Client: A lone cysteine sits on the target strand that this 94-residue minibinder pairs with. The target is a putative pterin-4-alpha-carbinolamine dehydratase from Sulfolobus acidocaldarius.

Target sequence: MKLDENEIKRRLGEIEGWSYENNKLKKTFKFKNFYESVEFVRKIQPIADEMDHHPDLCVYYNRVVLELSTHSEGGVTEKDFELAKKINKIQ

Starting binder: SELERRVEEISRQVLEAMRRAGSLEPIPEEVRRLFERLAEAFRRAGPKMFGAFLEFAREAAEIVPEPKEYEPVFSAYREGDELVVGLEQERKER

A model of the two together, with the target as the first chain:
């Protein structure tokens, strides 16, 4: 159930630090080194598995870029917002 | 499964090649060739192998030294029924 662009933009306030770009939610998380970057991604795995909803990602030495969308719906859905909120709670 | 075993085997080969190289600045030809085979294996195995890619990245993080000019970038994204993974280099900011 794809959300329209105006609703997405209005709701970005629910997910601190995420932006809407190229029909996806996007956020960059910064870390000290490669180990910390990968450990962050590993903490996402159980959340994504439980939701059966996984992010697209790029892992750099000291940062992780996440992009969220629902491929079967062709855009951003409520599940993407739910995942973003849970990811924001990861320490 | 056969696809899962293929991913694990090639993952180990890539990691061993990374250990032998000692650096990814630049990415050695052997590492690049092996990673291309790994990427094909992931593509065929599909999105269910997302966790296996994270495990690969974890092991790579223990091997890859702190970059000086160019940092490695490991990527994973879904494209239909395929899991597309990548290993590239980008100029290190600052």
């Amino acid at each position: 159930m794809k959300l329209d662009e105006n609703e997405i933009k209005r709701r970005l306030g629910e997910i601190e630090g995420w932006s809407y770009e190229n029909n996806k939610l996007k956020k960059t998380f910064k870390f000290k080194n490669f180990y910390e970057s990968v450990e962050f991604v590993r903490k996402i795995q159980p959340i994504a598995d439980e939701m059966d909803h996984h992010p697209d990602l790029c892992v750099y030495y000291n940062r992780v870029v996440l992009e969220l969308s629902t491929h079967s719906e062709g855009g951003v859905t409520e599940k993407d917002f739910e995942l973003a909120k849970k990811i924001n709670k990861i320490q | 499964s056969e696809l899962e075993r293929r991913v694990e085997e090639i993952s180990r080969q890539v990691l061993e090649a990374m250990r032998r190289a000692g650096s990814l600045e630049p990415i050695p030809e052997e590492v690049r060739r092996l990673f291309e085979r790994l990427a094909e294996a992931f593509r065929r195995a599909g999105p269910k192998m997302f966790g296996a890619f994270l495990e690969f990245a974890r092991e790579a993080a223990e091997i890859v030294p702190e970059p000086k000019e160019y940092e490695p970038v490991f990527s994973a994204y879904r494209e239909g029924d395929e899991l597309v993974v990548g290993l590239e280099q980008e100029r290190k900011e600052r």

Consultant: All structures and outcomes here are computed, and none is confirmed by experiment.

Client: The first round mutates binder alanine 76 to asparagine. This alanine, on the first strand, packs against target Leu57 and shares a backbone hydrogen bond with it. Which version is predicted to bind more tightly?

Consultant: The starting design, by far. The variant cannot be placed on the target with confidence. A larger, polar side chain probably fits poorly where the strands pair.

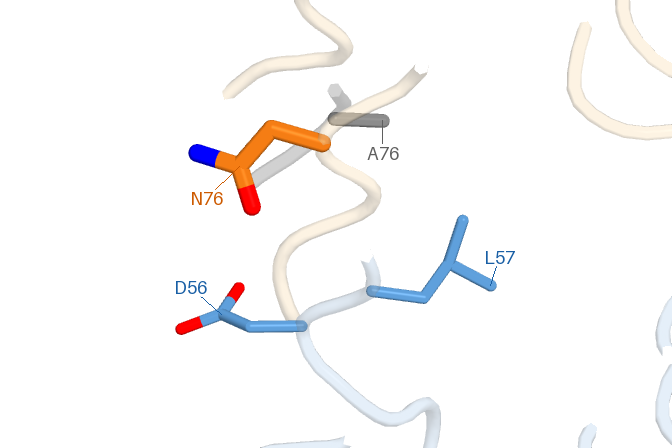
Alanine 76 to asparagine, with the old side chain gray, the new one orange, and target Asp56 and Leu57 blue. The close-ups each come from a single predicted structure, whose polar contacts are dashed; the text counts only contacts that most of the models share.

Client: Binder Val73, on that strand, rests on target Cys58 and Tyr60. Should valine 73 to leucine go into affinity maturation?

Consultant: It is optional; predicted binding seems unaffected, and valine stays. Leucine covers the same residues, which suggests that either hydrophobic side chain serves.

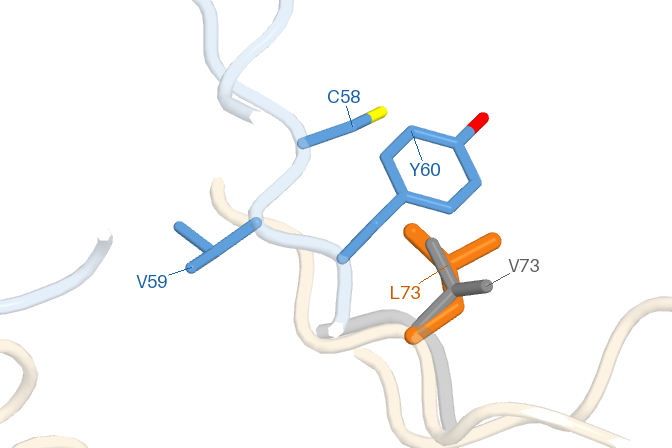
Valine 73 to leucine, with target Cys58, Val59 and Tyr60.

Client: Pro67, in a binder loop, lies against target Tyr61. Will the target be bound less tightly after proline 67 to leucine?

Consultant: Yes, less tightly, in the prediction. Leucine still meets Tyr61, but binder Glu66 no longer does, and binder Glu90 loses its hydrogen bond to target Tyr60. Proline's rigidity may hold the loop in shape.

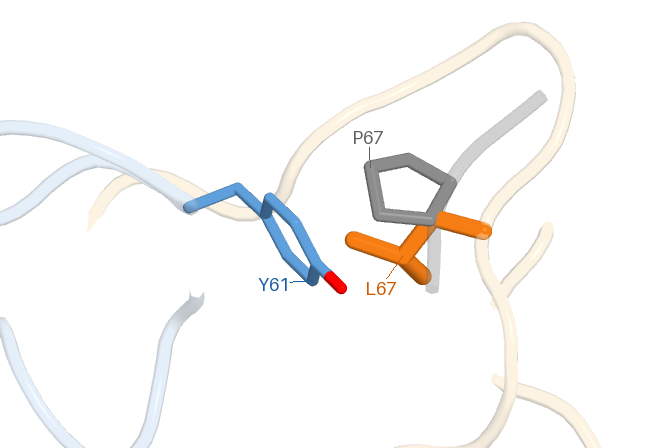
Proline 67 to leucine, with target Tyr61.

Client: That Glu90, on the binder's second strand, also packs against target Tyr60. Does glutamate 90 to tryptophan give the target a stronger partner?

Consultant: No, a weaker one is predicted. Tryptophan only grazes Tyr60, so its bulk apparently replaces neither the packing nor the hydrogen bond.

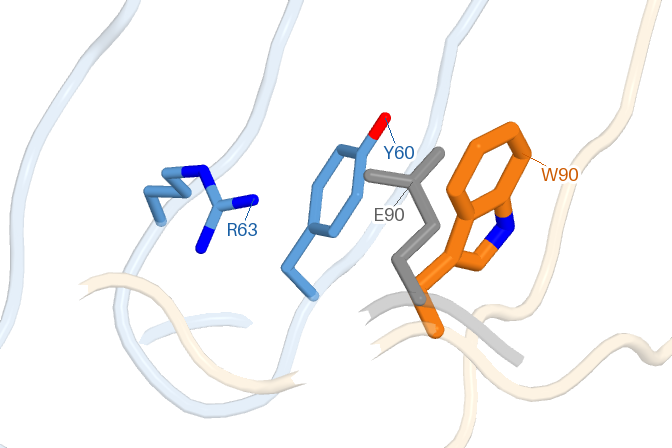
Glutamate 90 to tryptophan, with target Tyr60 and Arg63.

Client: Leu54, on the binder's third helix, contacts target Val41 and Gln45. Could leucine 54 to arginine cost some grip?

Consultant: Yes, the modelled grip loosens. Arginine lies against target Arg42 instead, and binder Phe50 loses target Leu57. Trading hydrophobic packing for a positive charge beside another is the likely cost.

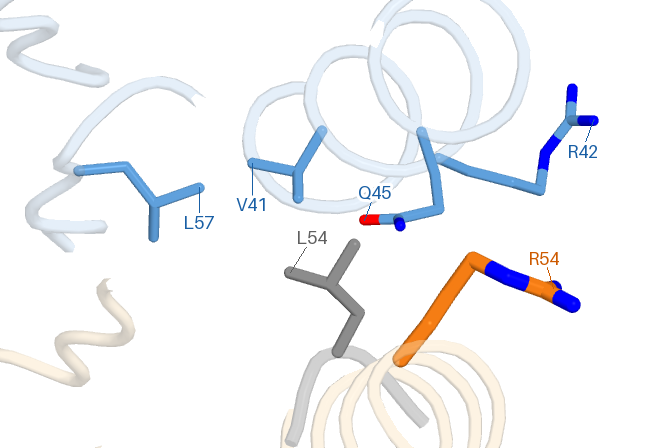
Leucine 54 to arginine, with target Val41, Arg42, Gln45 and Leu57.

Client: Pro72, on the binder's first strand, only brushes target Val59, Tyr60 and Tyr61. Does proline 72 to asparagine reduce binding?

Consultant: Yes, it reduces predicted binding. Asparagine makes equally little contact, but binder Val64 leaves target Phe34 and binder Glu90 leaves Tyr60. This proline may help position other residues.

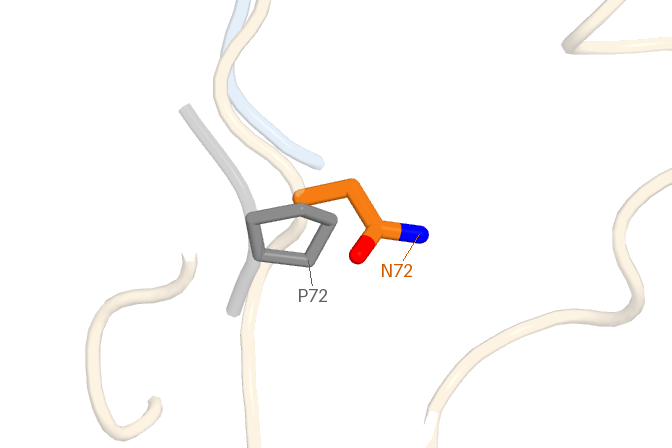
Proline 72 to asparagine, with no target residue close enough to draw.

Client: Further along that strand, Tyr77 leans on target Asp56. Compare tyrosine 77 to arginine with the starting design, still the best so far: which binds more tightly?

Consultant: The arginine variant is predicted to, and it becomes the best design so far. It also packs against Asp56, so contacts alone don't explain the gain. A positive charge plausibly suits that acidic neighbour.

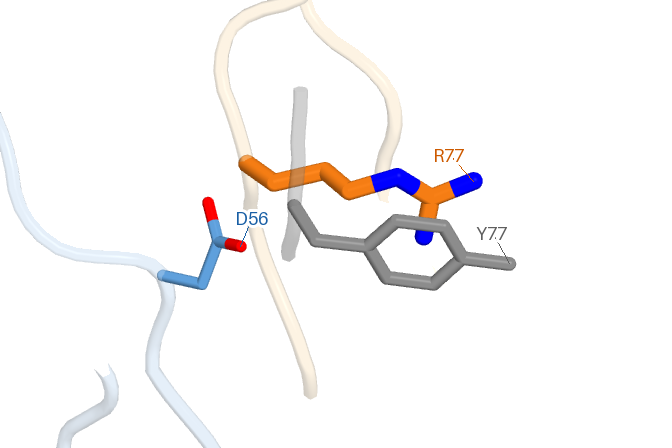
Tyrosine 77 to arginine, with target Asp56.

Client: At that same contact with target Asp56, should arginine 77 to proline go forward?

Consultant: No; it seems to undermine predicted binding severely, and no reliable bound arrangement emerges. Proline removes the charge and constrains the backbone, probably distorting the pairing strand.

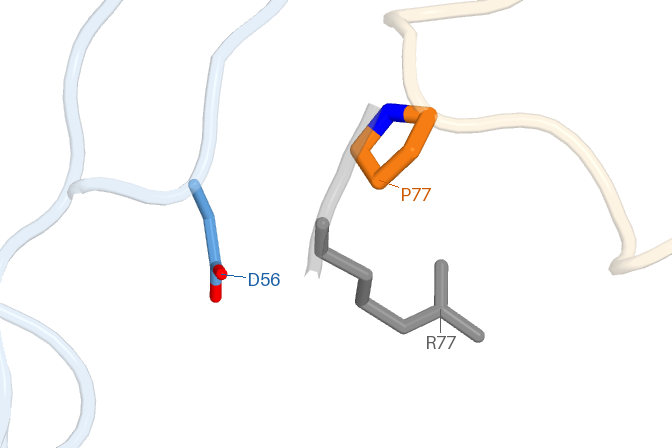
Arginine 77 to proline, laid onto the earlier design's pose, with target Asp56.

Client: Back in the binder's loop, Glu66 touches target Tyr61. Will binding be less tight after glutamate 66 to aspartate?

Consultant: Yes, it is expected to be. Aspartate keeps the contact and even adds a hydrogen bond to Tyr61. However, binder Arg78 loses a salt bridge to target Asp52, and binder Glu90 its hydrogen bond to target Tyr60. With contacts both gained and lost, the cause is unclear.

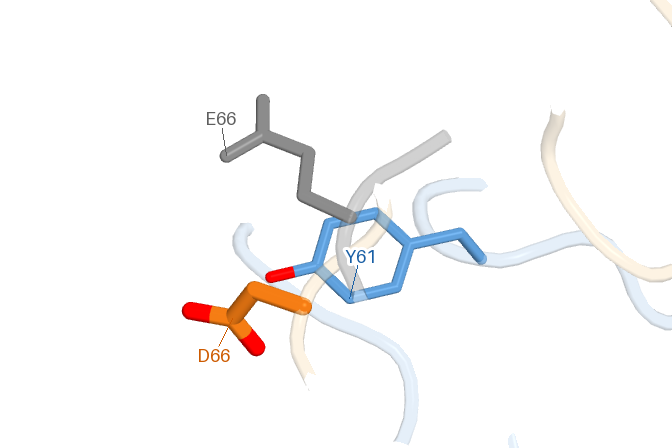
Glutamate 66 to aspartate, with target Tyr61.

Client: Glu71, on the binder's first strand, rests on target Tyr60 and forms a salt bridge with target Arg63. Does glutamate 71 to glutamine make a stronger partner?

Consultant: No, a weaker one, as modelled. Glutamine contacts target Tyr60 and Tyr61 and hydrogen-bonds to the latter's backbone, but the salt bridge is gone. The two side chains are similar in size, which points to the charge.

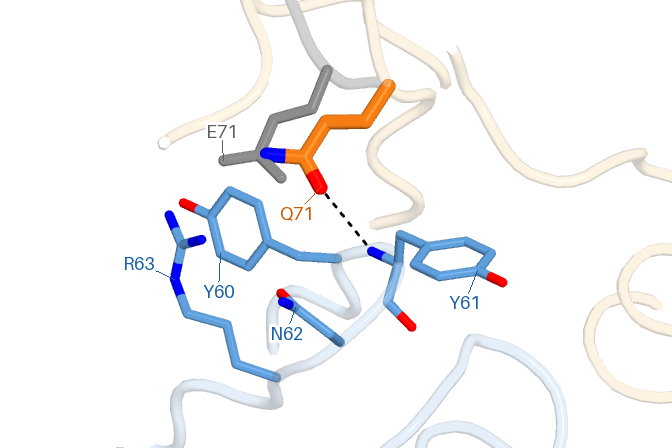
Glutamate 71 to glutamine, with target Tyr60, Tyr61, Asn62 and Arg63.

Client: Gly51, on the binder's third helix, scarcely reaches target Gln45. Could glycine 51 to leucine loosen the grip?

Consultant: Yes, the predicted grip loosens. Leucine hardly touches Gln45 either, and binder Ala57 loses contact with target Val38. The added bulk may nudge the helix without filling anything useful.

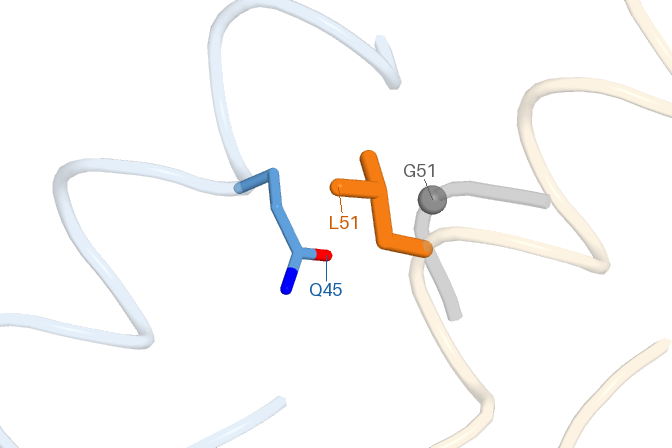
Glycine 51 to leucine, with target Gln45.

Client: This round returns to binder Val73, over target Cys58 and Tyr60. Does valine 73 to glutamine reduce binding?

Consultant: Yes, computed binding falls sharply. Glutamine keeps both contacts and hydrogen-bonds to Tyr60, yet binder Ala57, Glu71 and Ala76 lose their packing on target Val38, Tyr60 and Leu57, respectively. Since leucine is tolerated, polarity is a likelier problem than size.

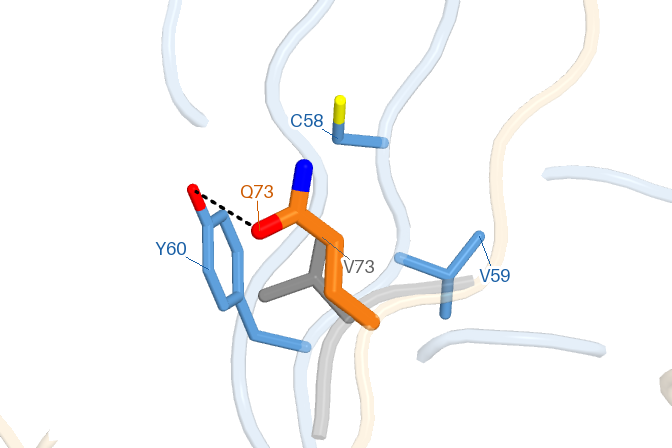
Valine 73 to glutamine, with target Cys58, Val59 and Tyr60.

Client: Phe50, on the binder's third helix, contacts target Leu57. Which binds more tightly, phenylalanine 50 to tryptophan or the best design so far?

Consultant: The tryptophan variant, by prediction, so this mutation is kept alongside Arg77. Tryptophan packs against target Ile44, Gln45, His54, Pro55 and Leu57, and hydrogen-bonds to the Pro55 backbone. Its larger ring probably fills this pocket better, and it offers an NH donor that phenylalanine lacks.

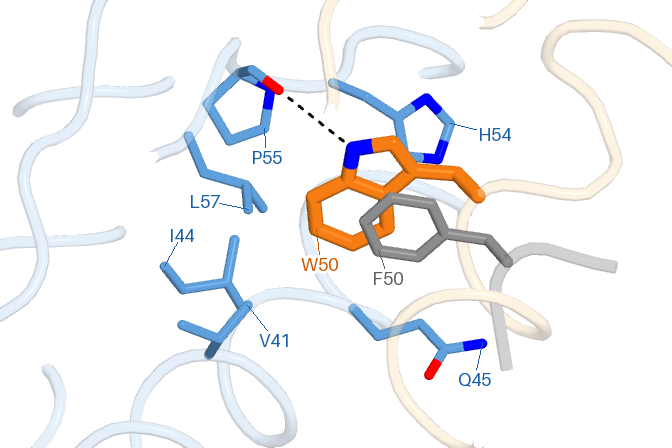
Phenylalanine 50 to tryptophan, with target Ile44, Gln45, His54, Pro55 and Leu57.

Client: Binder Glu90 still packs against target Tyr60 and hydrogen-bonds to it. Should glutamate 90 to tyrosine be included?

Consultant: No; it seems to undermine modelled binding. Tyrosine finds no consistent contact with the target. As with tryptophan here, an aromatic ring appears to be a poor substitute for glutamate.

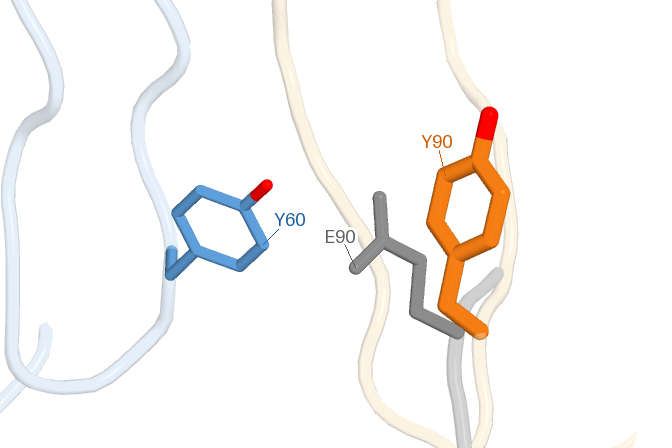
Glutamate 90 to tyrosine, with target Tyr60.

Client: Arg58, on the binder's third helix, lies against target Val38 and Arg42. Will the target be held less tightly after arginine 58 to asparagine?

Consultant: Yes, less tightly, according to the prediction. Asparagine touches the same two residues, so the contacts don't explain it. Arginine's long chain may cover them better, despite the neighbouring positive charge.

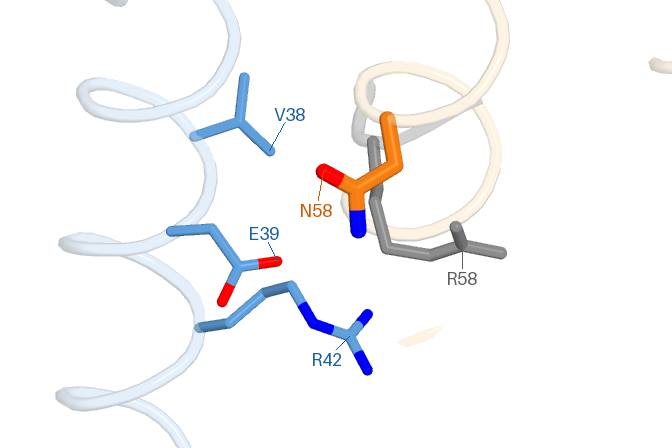
Arginine 58 to asparagine, with target Val38, Glu39 and Arg42.

Client: Beside it, binder Ala57 now only grazes target Val38. Does alanine 57 to leucine give the target a stronger partner?

Consultant: Yes, a stronger one is predicted, and the mutation is kept. Leucine packs against Val38, probably filling a hydrophobic gap. Binder Arg77 also gains a salt bridge to target Asp56, although a few other contacts are lost, including the hydrogen bond from binder Glu90 to target Tyr60.

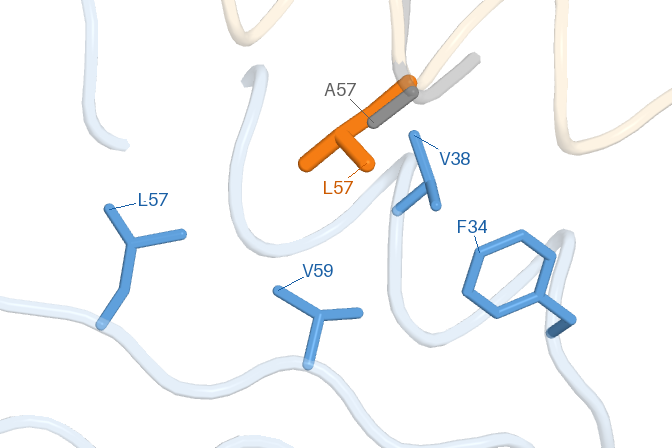
Alanine 57 to leucine, with target Phe34, Val38, Leu57 and Val59.

Client: Which design ranks best overall?

Consultant: The one combining tyrosine 77 to arginine, phenylalanine 50 to tryptophan and alanine 57 to leucine. It is predicted to bind far better than the start, with a confidently modelled interface.

Its sequence: SELERRVEEISRQVLEAMRRAGSLEPIPEEVRRLFERLAEAFRRAGPKMWGAFLEFLREAAEIVPEPKEYEPVFSARREGDELVVGLEQERKER

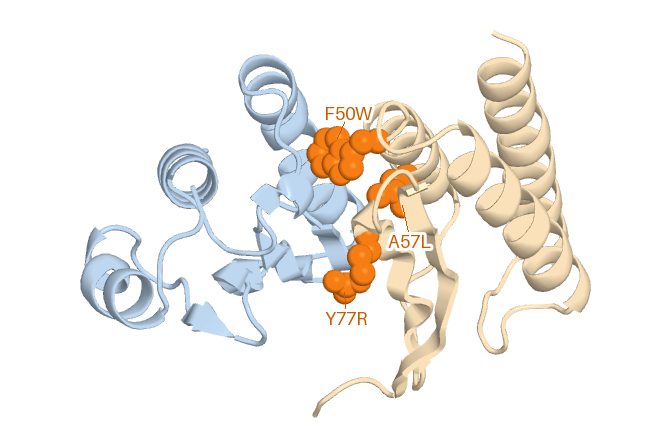
The final complex, with the target pale blue, the binder pale orange, and side chains that differ from the start as orange spheres.

Client: What does this target want from a binder?

Consultant: The predictions favor a binder strand whose backbone pairs with target Leu57 and Val59, through Ala76 and Phe74. Along that strand, they favor a small residue at 76, a hydrophobic one at 73, glutamate at 71 facing target Arg63, and arginine at 77, which finally forms salt bridges with target Asp56 and Glu67.

On the binder's helix, they favor tryptophan at 50 by target Pro55, leucines at 54 and 57 against target Val41 and Val38, and arginine over asparagine at 58. Around the edge, they favor keeping binder Glu66, Pro67, Pro72 and Glu90.

They disfavor proline at binder position 77, polar or charged replacements at 54, 73 and 76, and added bulk at 51 or 90. As aspartate 66 and glutamine 73 show, a new hydrogen bond does not ensure better predicted binding.